Editing an antibody against an eL8/eL30/eS12/Gadd45 domain protein

The starting design was an antibody Fv set against a ribosomal protein eL8/eL30/eS12/Gadd45 domain-containing protein from a Clostridia bacterium. All structures and binding outcomes here were predicted by computation, not measured.

Target sequence: MIKQLWSNYENNLLKSPLKKIEALIGFATKAGKVVSGDQAVKAKLRHGTVRLLILAEDASQEITEYYCFKGLELGIPVIVSGTKLELGLAAGKSQRAVIGIMDKGFASSILKQVRENVVMD

Starting design, numbered sequentially along each chain: VH: QVQLVQSGAEVKKPGASVKVSCKASGYTFTNYDISWVRQAPGQGLEWMGWIDPSSGLTSYNQKLQGRVTMTTDTSTSTAYMELRSLRSDDTAVYYCARGSDDTLIALGYWGQGTLVTVSS VL: DIVMTQSPDSLAVSLGERATINCKSSQSFLSSNNKPIDVTWYQQKPGQPPKLLIYWTDMRASGVPDRFSGSGSGTDFTLTISSLQAEDVAVYYCQSYGNGTITFGQGTKLEIK

Modelled complex:
């Protein structure tokens, strides 16, 4: 029962095409406000500076389950955008299953881009 | 443009149940959790729980002793809160609320409230 | 569970003066990841639902006048109204989140002196 609800939650994460947010990710990266990669993101979660988690669409089940749970536990939004290769390139790195946005302004701007309160796309 | 419209006031006897509806419009219903918050007369706000319409995942205030059930009907964009085994101290205004566009946790949009009166 | 305690329970402030409302959390971090507590502030006028003022401790919601500001860290948080207006008479609530649950402070009633 509970495991099935978690599986449904993971499968219904908000998805966005990377093109929609890649410029904001780029600006955040240039400002030093992006952390990328599983180990580095976990370390920043311990510091409480992560405001938004972005998962690659082809991240492993283990990675996806972990960050969905952490997002819910800590009240951190989790979205899906791009492949590991695309997400890594947007953050100026090689392949990355996950990145964290560490700035409230960038996180808020990215979320507004992906959320439908802006009607028509 | 976002609107949450709740069902009308109800009068109930102790031991009965109540089911309050919250019809959402102006946004994609499944993209946001719905929280329920109640307020007894002259008292503060008490969070009751939230539901994710996309998955059915819920989180309830444990102080309600498993007496609350939250559901949604995505075909009508409507959330429901059922409180069972009513007691006189369940008399309150019941609100539904949706998260802000900027964050999931902050409740940016609220229904008008539904007064539920429980008296013998 | 996080307990949110507001102070004072009520206050009266003259028009144009500064009002300060405090909120204290029972812990400074969420459980296993040491994420610092963030606070949300709401305004509620009689007969109305609450209105969101501040999220993530210091971010003003859309349409909220800039006389409202939030601050704080650790366990201590404040809502400040820099120049009180007549329409600011209300009850103010702080809120936190952790482990899938929302917790409100008991509220602070603000009146004109």
């Amino acid at each position: 029962m509970i495991k099935q609800l978690w599986s449904n939650y993971e499968n219904n994460l908000l998805k966005s095409p990377l093109k929609k947010i890649e410029a904001l990710i780029g600006f955040a990266t240039k400002a030093g406000k992006v952390v990328s990669g599983d180990q580095a993101v976990k370390a920043k979660l311990r510091h409480g500076t992560v405001r938004l988690l972005i998962l690659a669409e082809d991240a492993s089940q283990e990675i996806t389950e972990y960050y969905c749970f952490k997002g819910l536990e800590l009240g951190i939004p989790v979205i899906v955008s791009g492949t590991k290769l695309e997400l890594g390139l947007a953050a100026g790195k090689s392949q990355r299953a996950v990145i964290g946005i560490m700035d409230k302004g960038f996180a808020s701007s990215i979320l507004k881009q992906v959320r439908e309160n802006v009607v028509m796309d | 443009q976002v609107q949450l419209v709740q069902s009308g006031a109800e009068v109930k006897k102790p031991g009965a149940s109540v089911k309050v509806s919250c019809k959402a419009s102006g946004y994609t219903f499944t993209n946001y959790d719905i929280s329920w918050v109640r307020q007894a007369p002259g008292q503060g706000l008490e969070w009751m729980g939230w539901i994710d319409p996309s998955s059915g995942l819920t989180s309830y205030n444990q102080k309600l002793q498993g007496r609350v059930t939250m559901t949604t009907d995505t075909s009508t964009s409507t959330a429901y809160m059922e409180l069972r085994s009513l007691r006189s101290d369940d008399t309150a205004v019941y609100y539904c609320a949706r998260g802000s566009d900027d964050t999931l946790i902050a409740l940016g949009y609220w229904g008008q409230g539904t007064l539920v009166t429980v008296s013998s | 569970d996080i307990v949110m305690t507001q102070s004072p329970d009520s206050l009266a402030v003259s028009l144009g003066e500064r009002a300060t409302i405090n909120c204290k959390s029972s812990q400074s971090f969420l459980s296993s990841n040491n994420k610092p507590i963030d606070v949300t502030w709401y305004q509620q006028k009689p007969g109305q639902p609450p209105k969101l003022l501040i999220y993530w401790t210091d971010m003003r919601a859309s349409g909220v006048p800039d006389r409202f500001s939030g601050s704080g860290s650790g366990t201590d948080f404040t809502l400040t109204i820099s120049s009180l207006q007549a329409e600011d008479v209300a009850v103010y609530y702080c809120q936190s989140y952790g482990n899938g649950t929302i917790t409100f402070g008991q509220g602070t009633k603000l009146e004109i002196k």

Heavy CDR2 lay against target Leu5, Asn8, Tyr9 and Asn12, while heavy CDR3 reached Pro77 and Lys112. Light CDR1 and CDR3 gathered around the target's helix end and loop from Lys70 to Ile76, and light CDR2 met Lys104. This design was the first reference, the running best on which each variant was built and against which it was judged.

The first variant was light Gly98Arg, at a CDR3 glycine that only grazed target Glu73. It came out behind in the prediction. The arginine formed a salt bridge with Glu73, but heavy Asp102 lost its bridge to target Lys112, and light Leu30 and Asn33 left target Leu74. Those losses may have outweighed the new charge pair.

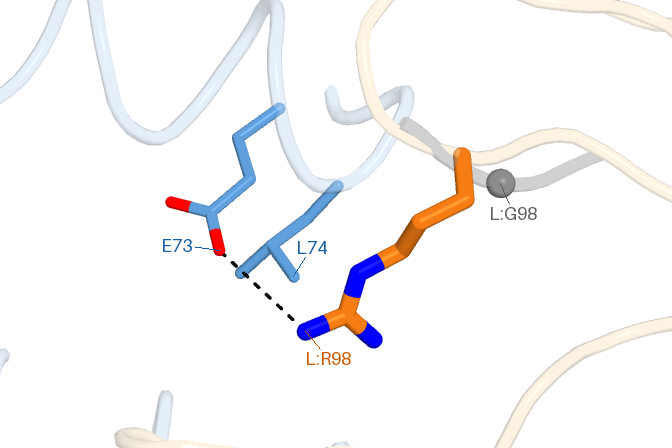
Light Gly98Arg, with the old residue in gray, the new one in orange, and target Glu73 and Leu74 in blue. Dashes in these pictures mark polar contacts in a single prediction; the text counts only contacts that most of the models share.

Heavy Leu57Asp replaced a CDR2 leucine resting on target Leu5. The edit was computed to be unfavorable. Aspartate still touched Leu5 and hydrogen-bonded to target Asn8, but the antibody shifted, losing contacts that included the bridge to target Lys112. A charge was probably a poor neighbor for the nonpolar Leu5.

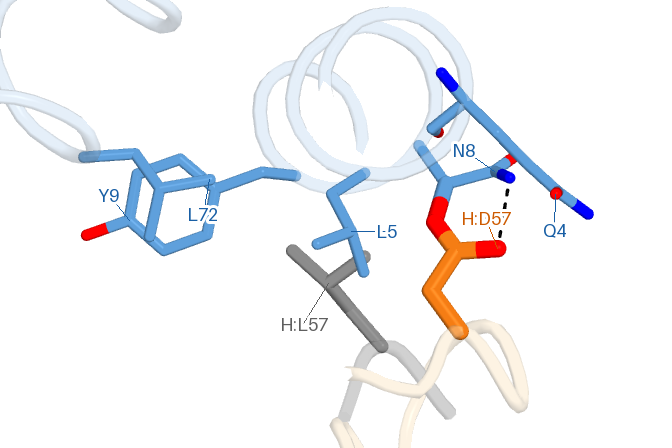
Heavy Leu57Asp with target Leu5, Asn8 and Tyr9.

Heavy Arg98Gly removed a side chain at the base of CDR3 that had no lasting contact with the target. Predicted binding was essentially unchanged, and the reference stayed. Glycine made no lasting contact either. The bridge to target Lys112 and some packing on Leu74 disappeared here too, so those losses alone were unlikely to explain the earlier setbacks.

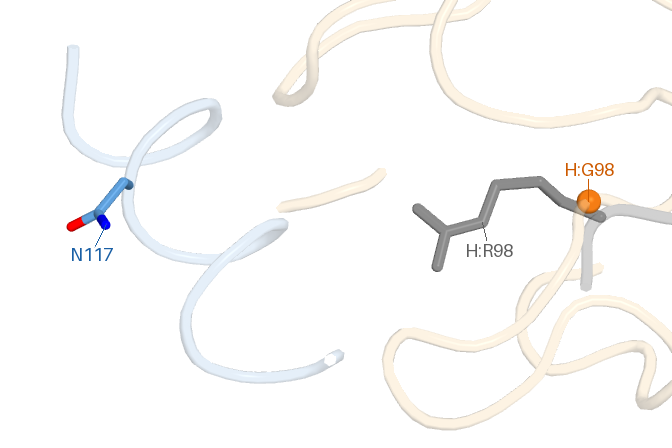
Heavy Arg98Gly with target Asn117.

Heavy Asp52Leu changed a CDR2 aspartate lying against target Tyr9. This was predicted to strengthen binding, and the variant became the reference. Leucine kept the Tyr9 contact, and heavy Leu104 gained one with target Gly75. A nonpolar side chain likely suited the aromatic ring better than a carboxylate, which is costly to shield from water.

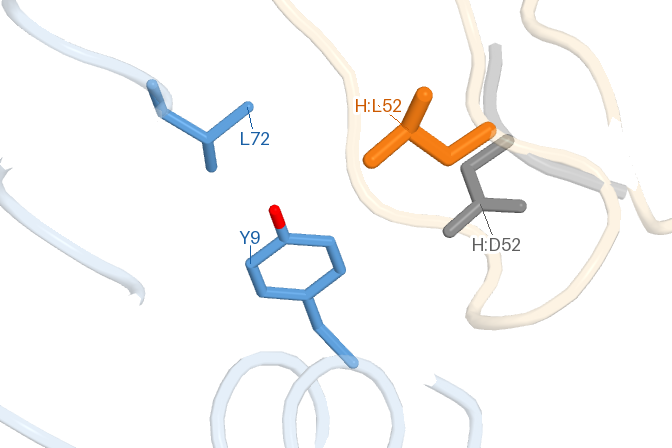
Heavy Asp52Leu with target Tyr9 and Leu72.

Light Ser32Tyr/Pro36Glu/Gly98Tyr altered CDR1 and CDR3 together. Ser32 had brushed target Lys70 and Glu73, Pro36 had rested on Gly48, and Gly98 had skimmed Glu73. The variant came out level in the prediction and was not kept. Light Tyr98 packed against Glu73 and hydrogen-bonded to it, but Tyr32 found no stable partner and Glu36 scarcely reached target His47. Heavy Leu104 also left target Gly75 and Pro77, so gains and losses may have cancelled.

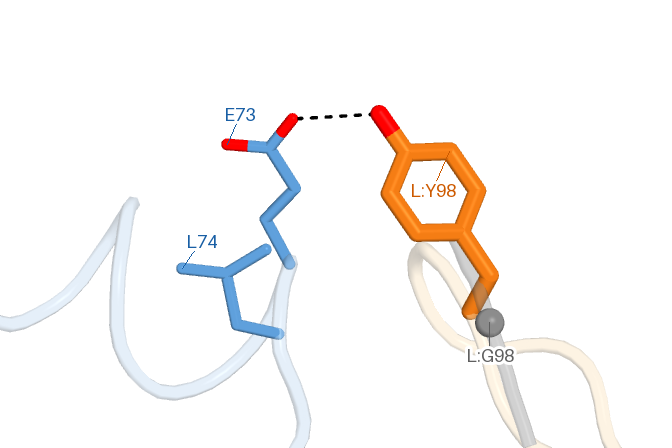
Light Gly98Tyr with target Glu73 and Leu74.

Light Gly98Arg was then tried with heavy Leu52 in place, the glycine again only just reaching target Glu73. It came out ahead in the prediction and was carried forward. This time the arginine lay against target Leu74. Light Pro36 gained target His47, and light Lys35 paired with target Glu73, though close to the like-charged Lys70. The edit's value apparently depended on how the surrounding loops settled.

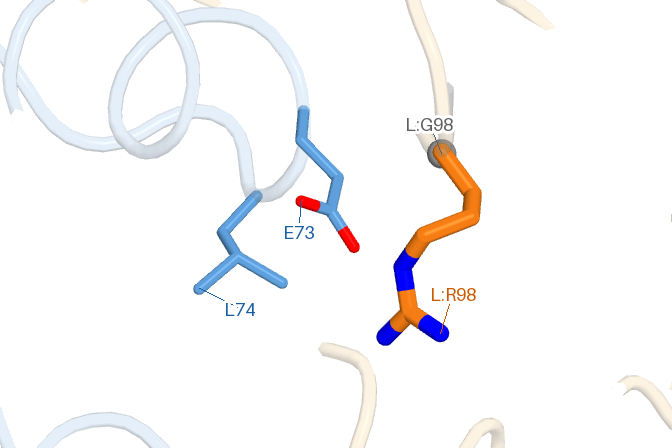
Light Gly98Arg with target Glu73 and Leu74.

Heavy Ile105Tyr enlarged a CDR3 residue that sat on target Gly75. It was predicted to weaken binding. Tyrosine kept that contact, and heavy Asp102 gained a hydrogen bond to target Ser108. However, heavy Thr103 lost its backbone bond to target Arg115, heavy Leu104 left Pro77, and light Lys35 parted from Glu73. The ring may have unsettled its neighbors in this version of the loop.

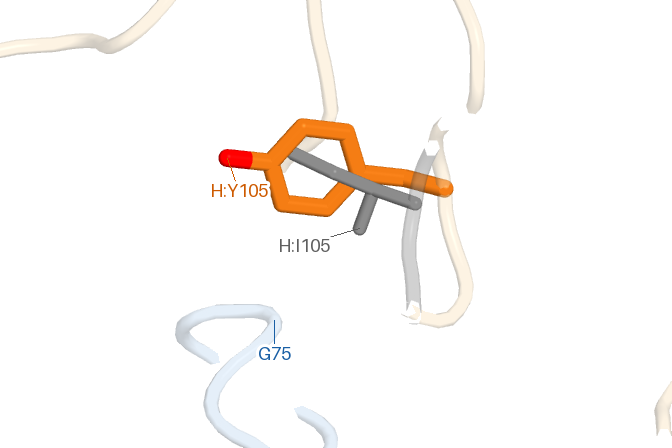
Heavy Ile105Tyr with target Gly75.

Heavy Asp102Glu/Leu104Gln/Ile105Ser reworked CDR3, where Asp102 had touched target Ser108 and bridged to Lys112, Leu104 had covered Gly75 and Pro77, and Ile105 had met Gly75. The combination was computed to be unfavorable. The antibody shifted, with Glu102 keeping only Ser108, Gln104 holding no steady contact and Ser105 hardly reaching Gly75. Lost nonpolar packing was a plausible cause, though no single edit could be blamed.

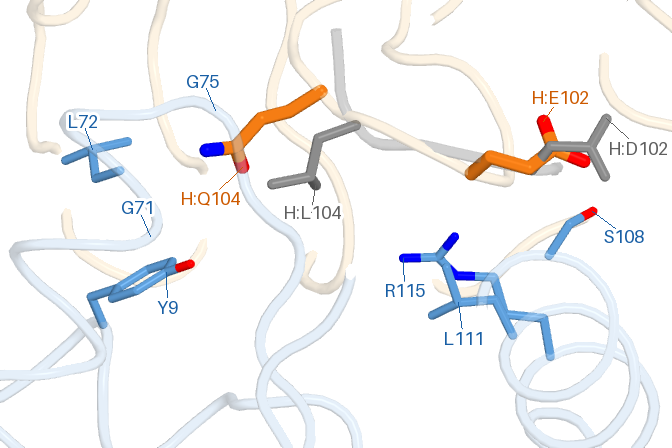
Heavy Asp102Glu/Leu104Gln with target Gly75, Ser108, Leu111 and Arg115.

Heavy Tyr32Gln/Ser55Gln/Gly56Thr spanned CDR1 and CDR2. Tyr32 had leaned on target Arg115 and Ser55 on Asn8 and Tyr9, while Gly56 had no regular partner. In the prediction, this variant came out behind. Gln32 kept Arg115, Gln55 moved to target Asn12, and Thr56 stayed unengaged. A small serine may have fitted better beside Asn8 and Tyr9, but the edits were not tested separately.

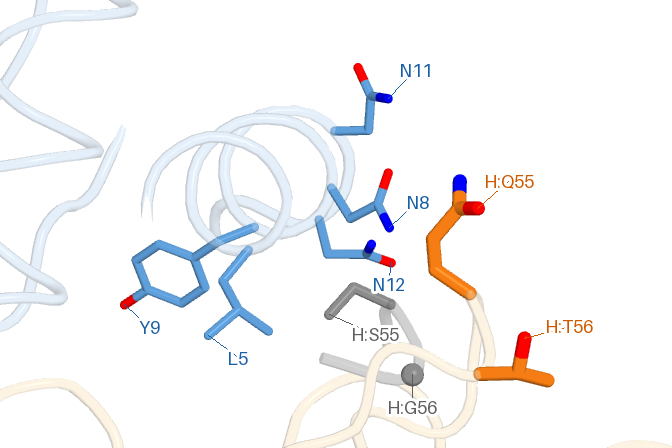
Heavy Ser55Gln/Gly56Thr with target Asn8, Tyr9 and Asn12.

Heavy Asp101Glu/Ile105Tyr was combined with light Lys35Gln. Heavy Asp101 had made a backbone hydrogen bond to target Arg115, heavy Ile105 had touched Gly75, and light Lys35 had bridged to Glu73 near Lys70. The variant was computed to be favorable and became the reference. Heavy Glu101 kept the backbone bond and added packing on target Lys112, while Tyr105 stayed on Gly75. Light Gln35 settled against target Arg46 and Leu74. Glutamate's longer reach and the removal of a positive charge near Lys70 may have helped. Because Ile105Tyr had fallen behind alone, its partners probably offset or accommodated it.

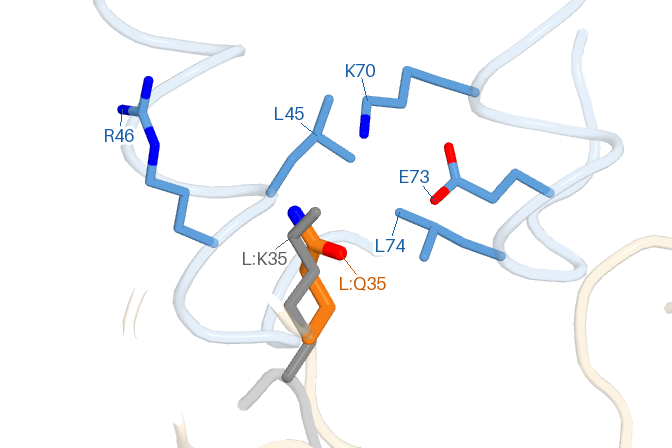
Light Lys35Gln with target Arg46, Lys70, Glu73 and Leu74.

Light Tyr97Leu replaced a CDR3 tyrosine that hydrogen-bonded to the backbone of target Leu72 and lay across Leu72, Leu74 and Gly75. It was predicted to weaken binding greatly. Leucine retained only Gly75, and heavy-chain contacts with target Asn8, Lys112 and Arg115 thinned. It evidently could not stand in for the broad ring and its hydroxyl.

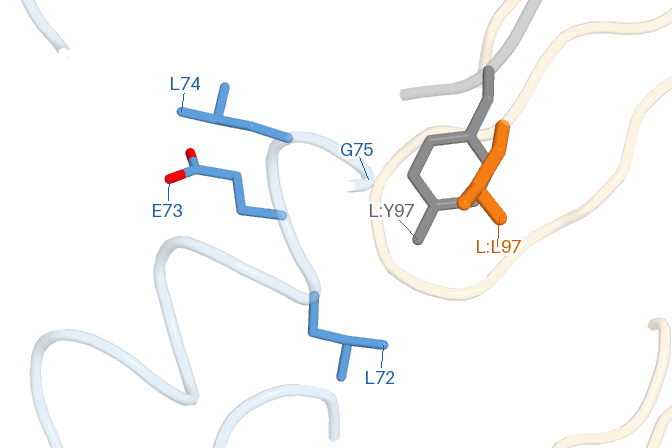
Light Tyr97Leu with target Leu72 through Gly75.

Light Tyr97Asp put a short acid in place of the same ring over target Leu72, Leu74 and Gly75. This variant came out far behind in the prediction. Aspartate made only a glancing contact with Gly75. With both a nonpolar and a charged substitute faring badly, the site seemed to need tyrosine's combination of reach, packing and hydrogen bonding.

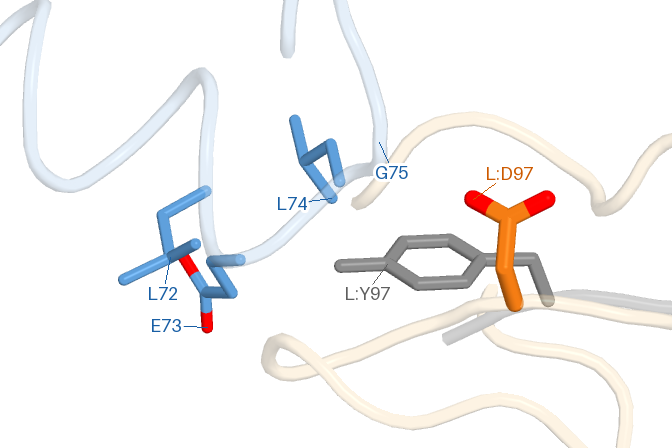
Light Tyr97Asp with target Leu72 through Gly75.

Heavy Leu104Glu exchanged the CDR3 leucine that now rested on target Ile76 and Pro77. The edit was computed to be strongly unfavorable. Glutamate gave up that packing for a salt bridge with target Arg115, while heavy Asn31 and Ser100 lost their hydrogen bonds to that residue. The charge pair probably could not repay the lost nonpolar contact and disturbed bonds.

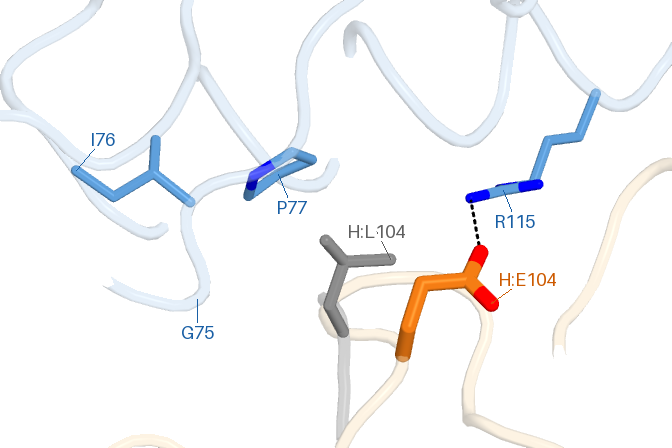
Heavy Leu104Glu with target Ile76, Pro77 and Arg115.

Light Asp58Lys reversed the charge of a CDR2 residue salt-bridged to target Lys104. Binding was predicted to weaken sharply. The new lysine held no stable contact, and the heavy chain lost hydrogen bonds to target Arg115. Turning attraction to Lys104 into repulsion was the likely cause.

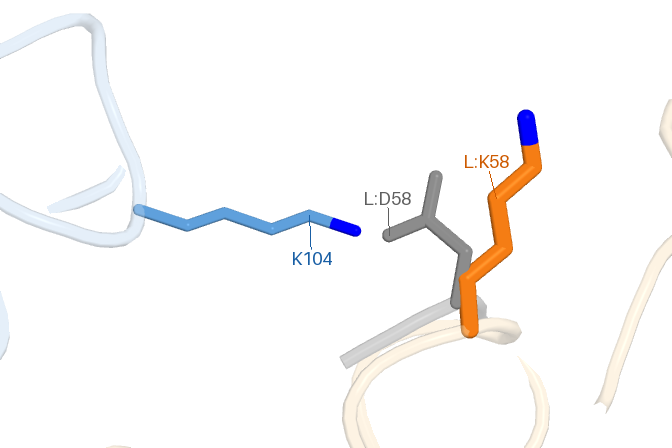
Light Asp58Lys with target Lys104.

Heavy Ser54Asn/Leu104Tyr was paired with light Arg98Gly. Heavy Ser54 had grazed target Asn12, heavy Leu104 had covered Ile76 and Pro77, and light Arg98 had lain on Leu74. The prediction put this variant far behind. Heavy Asn54 hydrogen-bonded with target Asn11 and Asn12, and heavy Tyr104 touched Pro77, Leu111 and Arg115 but not Ile76. Light Gly98 lost Leu74, and light CDR1 lost packing on target Arg46 and His47. These mixed changes did not clearly explain so large a drop.

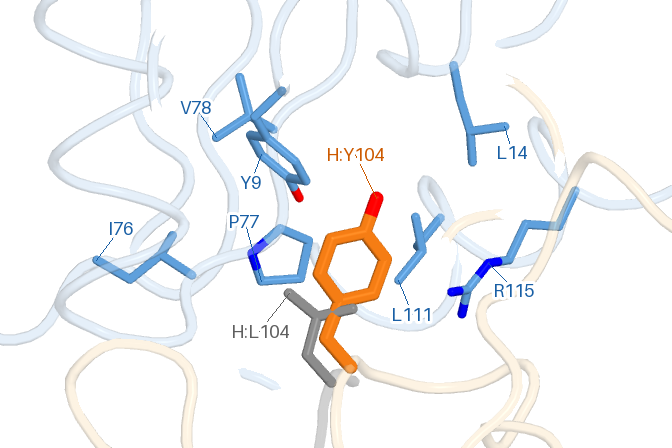
Heavy Leu104Tyr with target Ile76, Pro77, Leu111 and Arg115.

The best design overall carried heavy Asp52Leu/Asp101Glu/Ile105Tyr and light Lys35Gln/Gly98Arg. It came out far ahead of the start in the prediction, with a confidently modelled interface.

Final design: VH: QVQLVQSGAEVKKPGASVKVSCKASGYTFTNYDISWVRQAPGQGLEWMGWILPSSGLTSYNQKLQGRVTMTTDTSTSTAYMELRSLRSDDTAVYYCARGSEDTLYALGYWGQGTLVTVSS VL: DIVMTQSPDSLAVSLGERATINCKSSQSFLSSNNQPIDVTWYQQKPGQPPKLLIYWTDMRASGVPDRFSGSGSGTDFTLTISSLQAEDVAVYYCQSYRNGTITFGQGTKLEIK

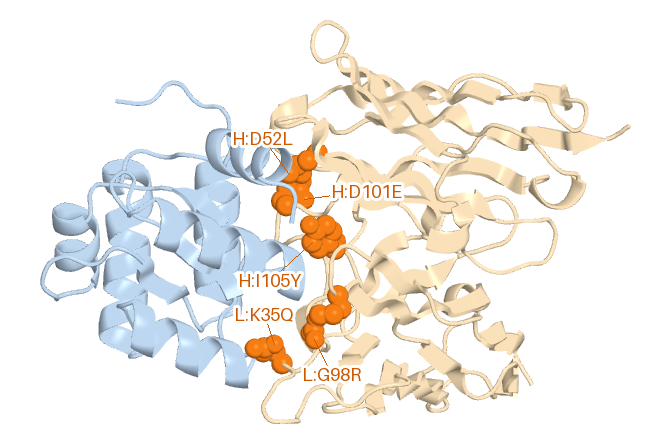
The final complex, with the target in pale blue, the antibody in pale orange and the side chains that differ from the start as orange spheres.

Against this target, the predictions favored keeping three anchors: tyrosine at light 97 over target Leu72 to Gly75, leucine at heavy 104 on Ile76 and Pro77, and an acid at light 58 facing Lys104. They also favored nonpolar side chains at heavy 52 and 57, beside target Tyr9 and Leu5. Backbone hydrogen bonds from heavy CDR3 to target Arg115 supported the modelled interface, as did salt bridges from heavy Asp102 to Lys112 and light Asp38 to Arg51. Arginine at light 98 was favored only once heavy Leu52 was present, and heavy Glu101, heavy Tyr105 and light Gln35 earned their place as a group. The predictions argued against placing acids on the nonpolar patches, facing target Lys104 with a positive charge, or trading an anchor's packing for a new salt bridge.